# Recognition of an actinomycete ferritin-like protein by a nanobody

The surface that this nanobody covered on its target, a ferritin-like domain-containing protein from Actinomycetes, was mostly helical. Alanines and valines lay beside charged side chains, and loop residues completed the site.

Target sequence: MRQLLQQDTGDQPRREPPPTQPGRAMLVALQVALAGEHATSYAYGVLGARLTGPDRERARTAYDAHRVLRDRLDALVREHGGQPVVAAAAYELPFPVRTKADARRLAGRVEERTAAPYADLVAAATGPVHRFATTALRDAAVRAAGWRGETQPFPGLPERTRG

Starting nanobody: EVQLVESGGGLVQPGGSLTLSCAASGFTFGFAAMAWYRQAPGKKRELVAGIAPVSDPEFADSVKGRFTISRDNAKNSVYLQMNSLRAEDTAVYYCAAVDYSSSLSGLPDYWGQGTLVTVSS

This is the structural model for those sequences.
């Protein structure tokens, strides 16, 4: 399931988002990724309770990886002059998570959804931050495939009912 | 309360142009990816165009070169400029948002009510 959401003329289009300078674009992209990692950490807390055995160990490994990513993003936001966005108290789940199969499905969906902010960060970053984002994007795709038991291509915008 | 309010739909002749607008409220617009979807009668809803917070826009193959999308974060608005309209562009057009800061949904988190575009002689 892939995801997602400029111009010009005969009219005065609007569009003047303030021209996003490289540092500002990167800071926005860092914050969006951090918001995504907060949601992901919540999701793994919910879904982990439904798993046992090797699936629970997979979930724990993924949870720990996401916490490392969250902490690095928080530090990067501060390093670049931003105030890190805070986690919400809770997040709306896309479906009830009652069974092991539900938990596996949520884990895959969350990894797919988290990948898009990292793709945006790859586009906005250079140097060490670009390398960090590229690795995070690849690892999210691998984890999504692992939860579904198949190899996955690049994450992208969703075509909801396929397109 | 989240709202996405579309405007700018209407009747237009083939070859004509139309600008759709979507005003957003109730969420952090700058952290959302915004998109336009459309649904013709009896068809599945399909992605037309999307625009991430910082990346370049993406478009369905059927509209590339004819449509453009832009966002204005100061006005919490997204726009779809539709040029060289064709009969097959007739549909209800929906604004949609993926809000990375508040939801785990695997699909757009918020939808507008839609605005009708009719391309007819």
């Amino acid at each position: 399931m892939r995801q997602l959401l400029q111009q010009d003329t005969g009219d005065q289009p609007r569009r003047e988002p303030p021209p996003t300078q490289p540092g500002r674009a990167m800071l926005v992209a860092l914050q969006v990724a951090l918001a995504g990692e907060h949601a992901t950490s919540y999701a793994y807390g919910v879904l982990g309770a439904r798993l046992t055995g090797p699936d629970r160990e997979r979930a724990r490994t993924a949870y720990d990886a996401h916490r490392v990513l969250r902490d690095r993003l928080d530090a990067l936001v501060r390093e670049h002059g931003g105030q890190p966005v805070v986690a919400a108290a809770a997040y709306e789940l896309p479906f009830p998570v009652r069974t092991k199969a539900d938990a596996r499905r949520l884990a895959g969906r969350v990894e797919e959804r988290t990948a898009a902010p990292y793709a945006d960060l790859v586009a906005a970053a250079t140097g060490p931050v670009h390398r960090f984002a590229t690795t995070a994007l690849r690892d999210a795709a691998v984890r999504a495939a692992g939860w579904r038991g198949e190899t996955q291509p690049f994450p992208g915008l969703p075509e909801r009912t396929r397109g | 309360e989240v709202q996405l309010v579309e405007s700018g739909g209407g009747l237009v002749q083939p070859g004509g142009s139309l600008t759709l607008s979507c005003a957003a409220s109730g969420f952090t617009f700058g952290f959302a990816a915004m998109a336009w979807y459309r649904q013709a009668p009896g068809k599945k809803r399909e992605l037309v165009a999307g625009i991430a917070p910082v990346s370049d826009p993406e478009f369905a193959d059927s509209v590339k070169g004819r449509f453009t999308i832009s966002r204005d974060n100061a006005k919490n608005s997204v726009y779809l400029q539709m040029n060289s309209l064709r009969a097959e562009d007739t549909a209800v057009y929906y604004c949609a948002a993926v809000d990375y800061s508040s939801s785990l949904s695997g699909l757009p988190d918020y939808w507008g009510q839609g605005t009708l575009v009719t391309v007819s002689s």

Numbering is sequential along each chain and follows no antibody scheme. In the starting binder, F31 of CDR1 rested on target Q31, V32 and V85, while V54 and S55 of CDR2 hydrogen-bonded to target D120. CDR3 engaged target R113 and reached the loop around Y91.

All structures were predicted and all outcomes computed from their interfaces, rather than measured. Each variant was compared with its parent, the best design up to that point.

## G50F/L107G

Predicted affinity increased with G50F/L107G, and both mutations were kept. In CDR2, F50 packed against target L157, which glycine had only grazed. In CDR3, L107 had lacked a steady partner, whereas G107 lightly touched target R109, R113 and P158. The binder also shifted, and either the added packing or a more flexible loop could have helped.

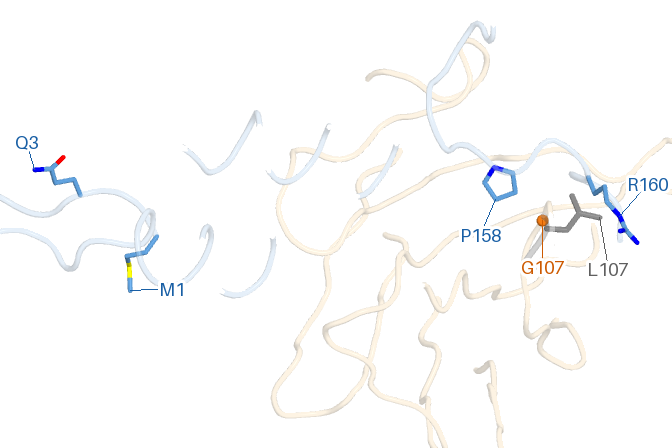
L107G near target M1, Q3, P158 and R160, with the old side chain gray, the new one orange and target residues blue. Throughout, dashed lines are the polar contacts of just the one model drawn; the text follows the consensus of the predictions, so the two can differ.

## F31I

The F31I variant came out far behind in the prediction. The CDR1 phenylalanine had covered target Q31, V32 and V85, and with isoleucine the binder could not be placed reliably. A smaller, branched side chain probably could not replace the broad face of the ring.

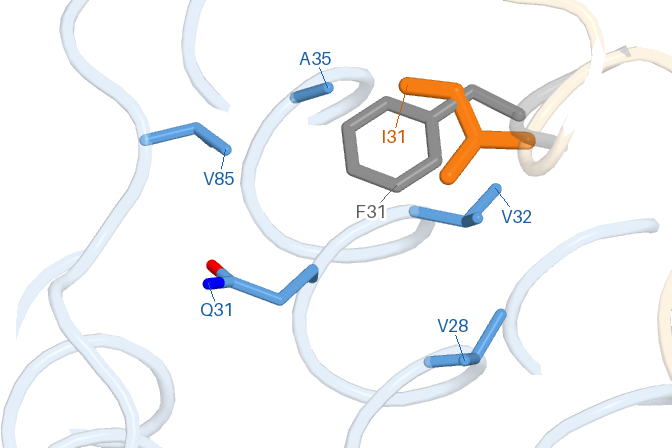
F31I laid onto the parent's pose, with target V28, Q31, V32, A35 and V85.

## L104R/S105R

Two arginines in CDR3, L104R/S105R, decreased predicted affinity. As the pose changed, position 104 left target A39, A43 and Y91 for V110. R105 kept the backbone hydrogen bond to target R113 and added packing on P94, while binder V98 gained contact with R113. Positive charge may have been unwelcome so near a target arginine, though the two mutations were not separated.

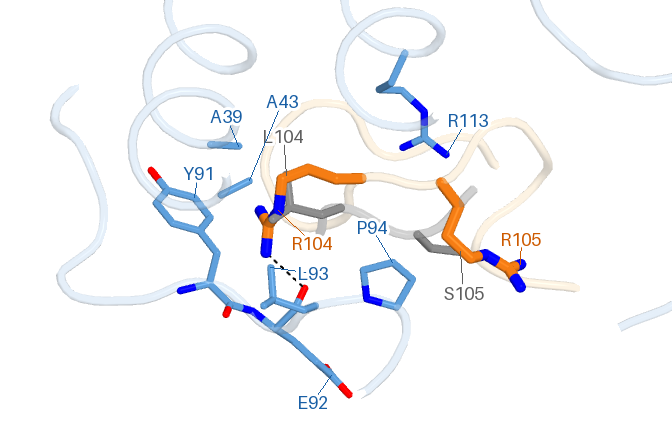
L104R/S105R with target A39, A43, Y91, P94 and R113.

## S103G

S103G came out ahead in the prediction and became part of the parent. Both serine and glycine at this CDR3 position made a backbone hydrogen bond to target R113, so the contacts did not explain the gain. The pose shifted, perhaps because glycine allowed a more comfortable turn.

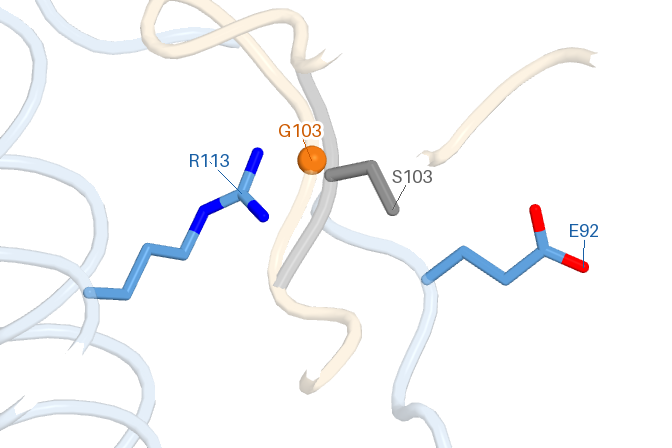
S103G beside target E92 and R113.

## S105L

With S105L, predicted affinity decreased sharply. The CDR3 serine had made a backbone hydrogen bond to target R113, but leucine only brushed E92 and R113. The binder moved, and its Y100 lost contact with target A116, suggesting that the extra bulk disturbed the wider loop.

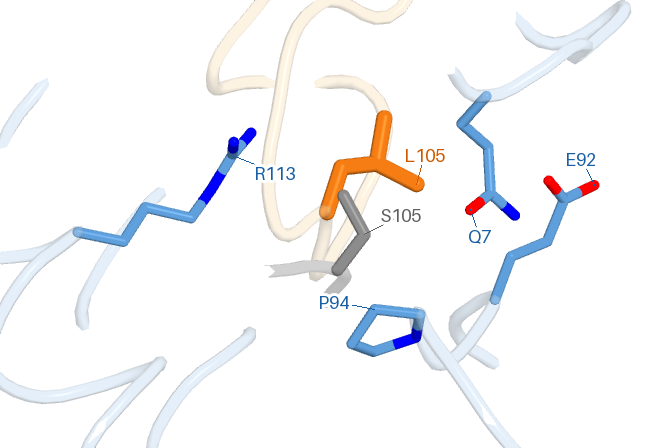
S105L with target Q7, E92, P94 and R113.

## L104G

Removing a CDR3 side chain through L104G increased predicted affinity, and the mutation was carried forward. Leucine had packed against target A39, Y42, A43 and Y91. In the new pose, G104 made a backbone hydrogen bond to target R113, while binder G103 and S105 lost theirs. S105 now rested on target R109, and binder F31 reached target A35. Giving up hydrophobic contact is usually costly, but here it may have let the rest of the binder settle better.

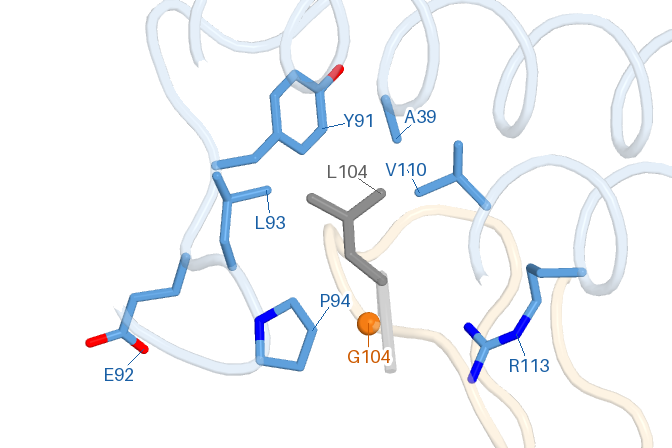
L104G with target A39, Y91, V110 and R113.

## S105Y

The prediction put S105Y far behind its parent. Serine had sat against target R109 and V110. Tyrosine spread over A39, A43, Y91, L93, P94 and V110 and hydrogen-bonded to the A39 backbone. However, the binder shifted and its F31 lost target A35, so the richer local contact seemed to come at the expense of the overall fit.

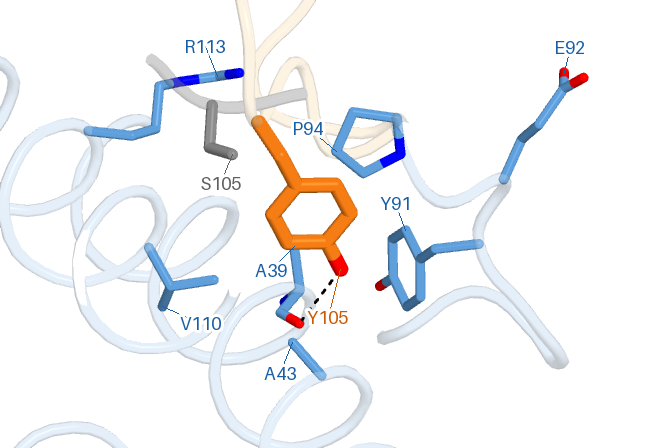
S105Y among target A39, A43, Y91, P94 and V110.

## F31L/E58T

A large decrease in predicted affinity followed F31L/E58T, which yielded no dependable binding pose. F31 had packed against target Q31, V32, A35 and V85, whereas E58 in CDR2 had no lasting contact in the parent. Loss of the ring was the likelier cause, in keeping with F31I, although E58T may have contributed.

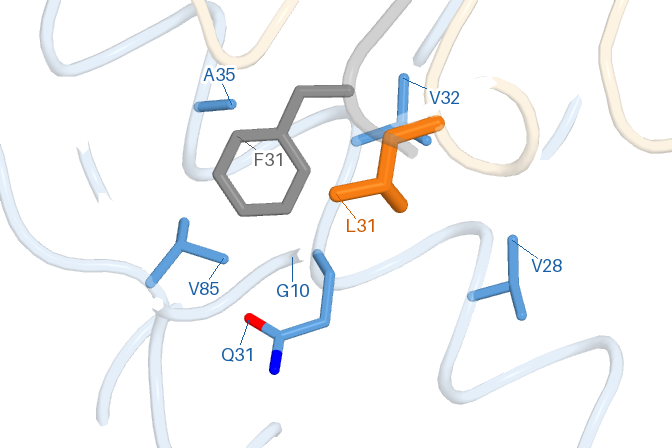
F31L with target V28, Q31, V32, A35 and V85.

## A52R/G106S

The pair A52R/G106S fell far behind in the prediction. In CDR2, R52 formed a salt bridge with target D120, which alanine had scarcely reached. In CDR3, S106 packed against target E112, replacing glycine's faint contacts with R109 and R113. The accompanying shift took binder P53 off target V32 and binder S105 off target R109, and this disturbance plausibly outweighed the new charge pair.

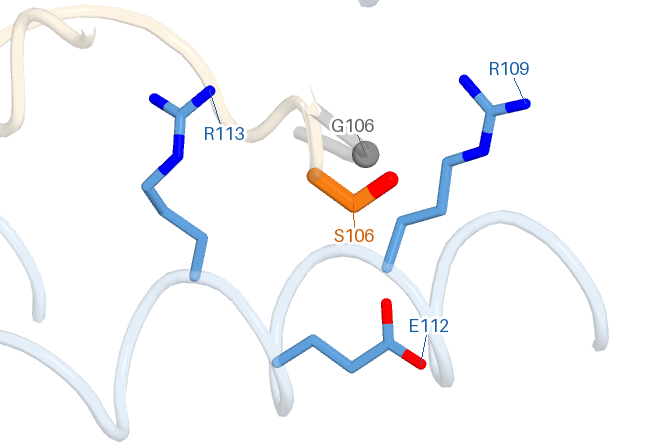
G106S beside target R109, E112 and R113.

## V98E/S105L

Predicted affinity decreased greatly with V98E/S105L, both in CDR3. V98 had packed against target R113, which glutamate hardly touched despite its complementary charge. L105 left target R109 and V110 for A39, Y42, A43 and Y91, and made a backbone-to-backbone hydrogen bond with E92. In the altered pose, binder V54 lost target V28, Y100 lost target A116, and G107 lost its backbone hydrogen bond to target R113. The result resembled that of other enlargements at 105, but the share due to V98E was unknown.

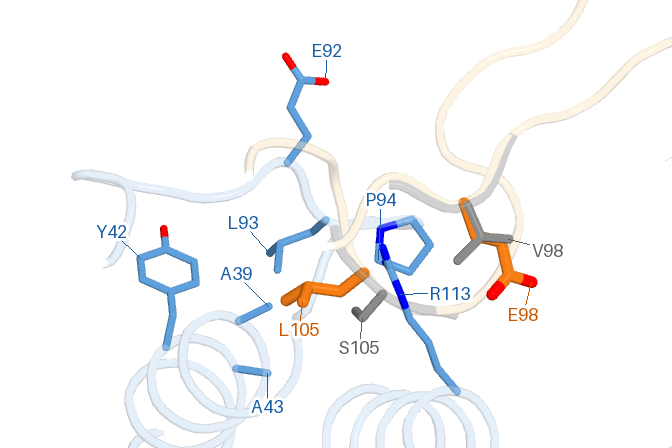
V98E/S105L with the parent laid onto the new pose, showing target A39, Y42, A43, E92 and R113.

## V54I

V54I added a single methylene group to CDR2 and came out far behind in the prediction. Valine had fitted against target A25, V28 and D120, with a backbone hydrogen bond to D120. No trustworthy pose emerged for isoleucine, which suggested that this helical patch had little room to spare.

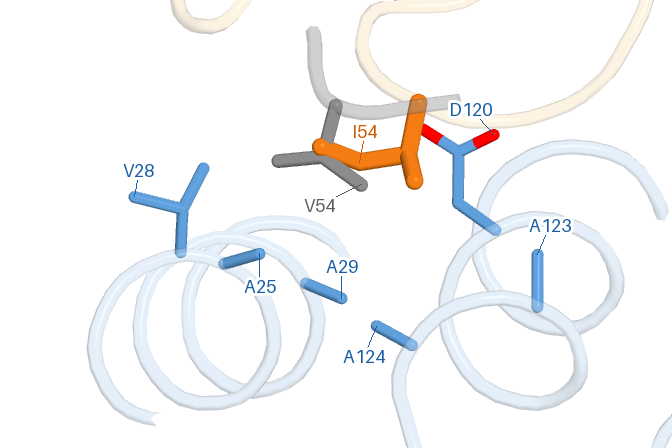
V54I among target A25, V28, A29, D120, A123 and A124.

## S102T/S105F

The CDR3 mutations S102T/S105F brought a steep decrease in predicted affinity. Position 102 stayed at the margin of the interface, near target Y91. F105 lost serine's contact with target R109 and lay across A39, A43, L93, P94 and V110. As the pose changed, binder G103 regained its backbone hydrogen bond to target R113, but P53 lost target V32. By analogy with S105Y, the ring was the more probable cause.

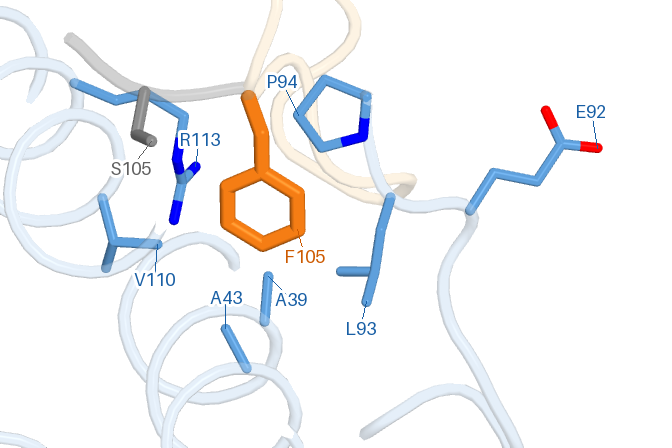
S105F with target A39, A43, L93, P94 and V110.

## G30V/F31Y

In CDR1, G30V/F31Y came out behind in the prediction. Valine, like glycine, made only glancing contact, touching target V28 as well as V32. Y31 kept target Q31, V32 and V85 but lost A35 in a shifted pose. Retaining a ring may explain why the loss was milder than with F31I, but either mutation could have caused it.

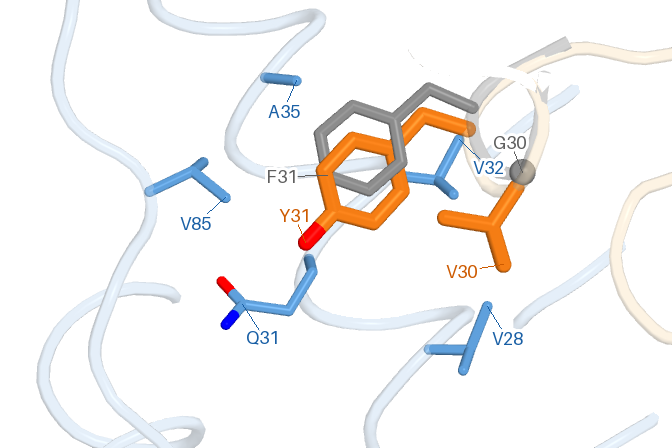
G30V/F31Y with target V28, Q31, V32, A35 and V85.

## Y100M

Y100M decreased predicted affinity by a wide margin and left the binder's placement uncertain. The CDR3 tyrosine had spanned target V32, R113, A116 and P117. A flexible methionine probably could not bridge these residues as the flat, rigid ring had done.

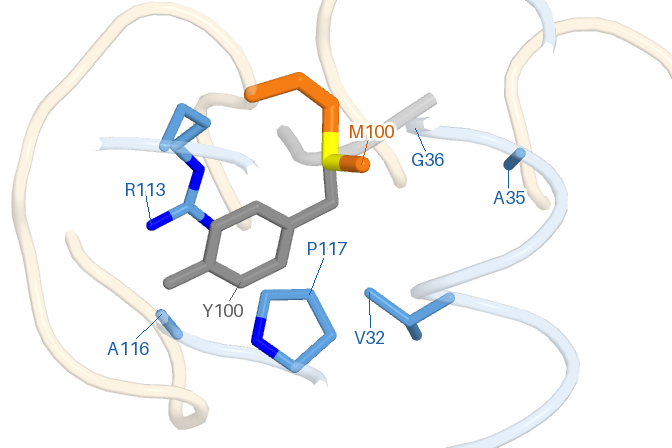
Y100M with target V32, R113, A116 and P117.

## F31L/S55R

The variant carrying F31L/S55R ended far behind in the prediction. L31 held target Q31 and V32 but lost A35 and V85. In CDR2, R55 replaced serine's hydrogen bonds to target D120 with a salt bridge and also packed against A119. The binder moved, losing the backbone hydrogen bonds from its V54 to target D120 and from its G107 to target R113, along with the contact of Y100 with target A116. Both the smaller residue at 31 and the longer one at 55 may have played a part.

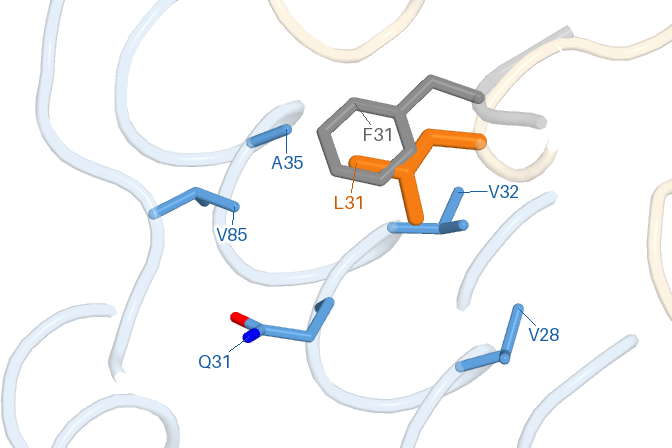
F31L beside target V28, Q31, V32, A35 and V85.

## D99W/D109S

Replacing two CDR3 aspartates, D99W/D109S, strongly decreased predicted affinity, and no convincing pose was obtained. Binder D99 had only skimmed target R113, whereas binder D109 had formed a salt bridge with it. The lost charge pair, the bulk of tryptophan or both could have been responsible.

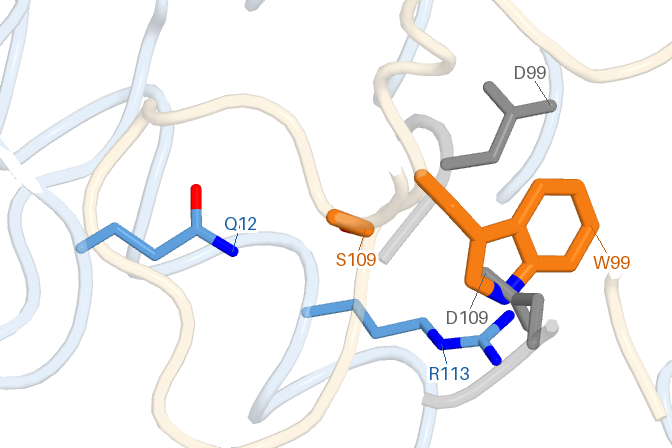
D99W/D109S with target Q12 and R113.

## The design carrying G50F/S103G/L104G/L107G

The best design of the series combined G50F, S103G, L104G and L107G. It came out far ahead of the starting nanobody in the prediction, with a confidently modelled interface.

Final nanobody: EVQLVESGGGLVQPGGSLTLSCAASGFTFGFAAMAWYRQAPGKKRELVAFIAPVSDPEFADSVKGRFTISRDNAKNSVYLQMNSLRAEDTAVYYCAAVDYSSGGSGGPDYWGQGTLVTVSS

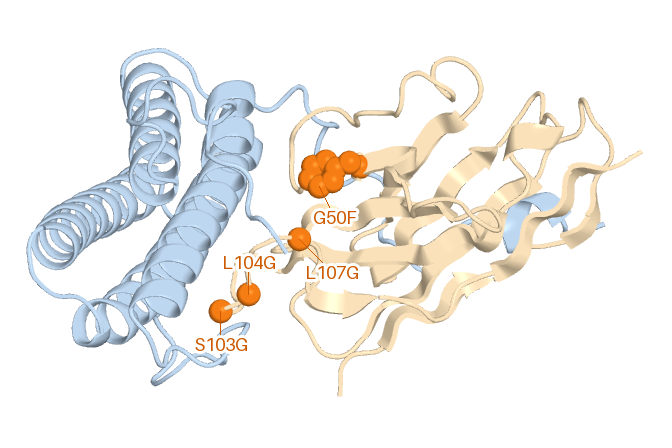
The whole final complex, with the target pale blue, the binder pale orange and side chains that differ from the start as orange spheres.

## What this target wants from a binder

The predictions favored aromatic rings around target V32. Binder F31 extended from there to target Q31, A35 and V85, and binder Y100 to target R113, A116 and P117. In CDR2 they favored compact residues, with P53 on target V32, V54 against target A25 and V28, and both V54 and S55 hydrogen-bonded to target D120.

Around target R113, the preferred CDR3 was rich in glycine. Binder G104 and G107 supplied backbone hydrogen bonds, V98 provided packing and D109 formed a salt bridge, while the small S105 lay against target R109 and V110.

The predictions disfavored removing the ring at binder position 31 or 100 and enlarging position 54 or 105. Variants that introduced arginine or removed binder D109 also fell behind, although those mutations were tested only in pairs. Extra packing near target A39 and Y91 did not ensure a gain, and the predictions generally favored small CDR3 residues at positions 103 to 107 that left the helical contacts intact.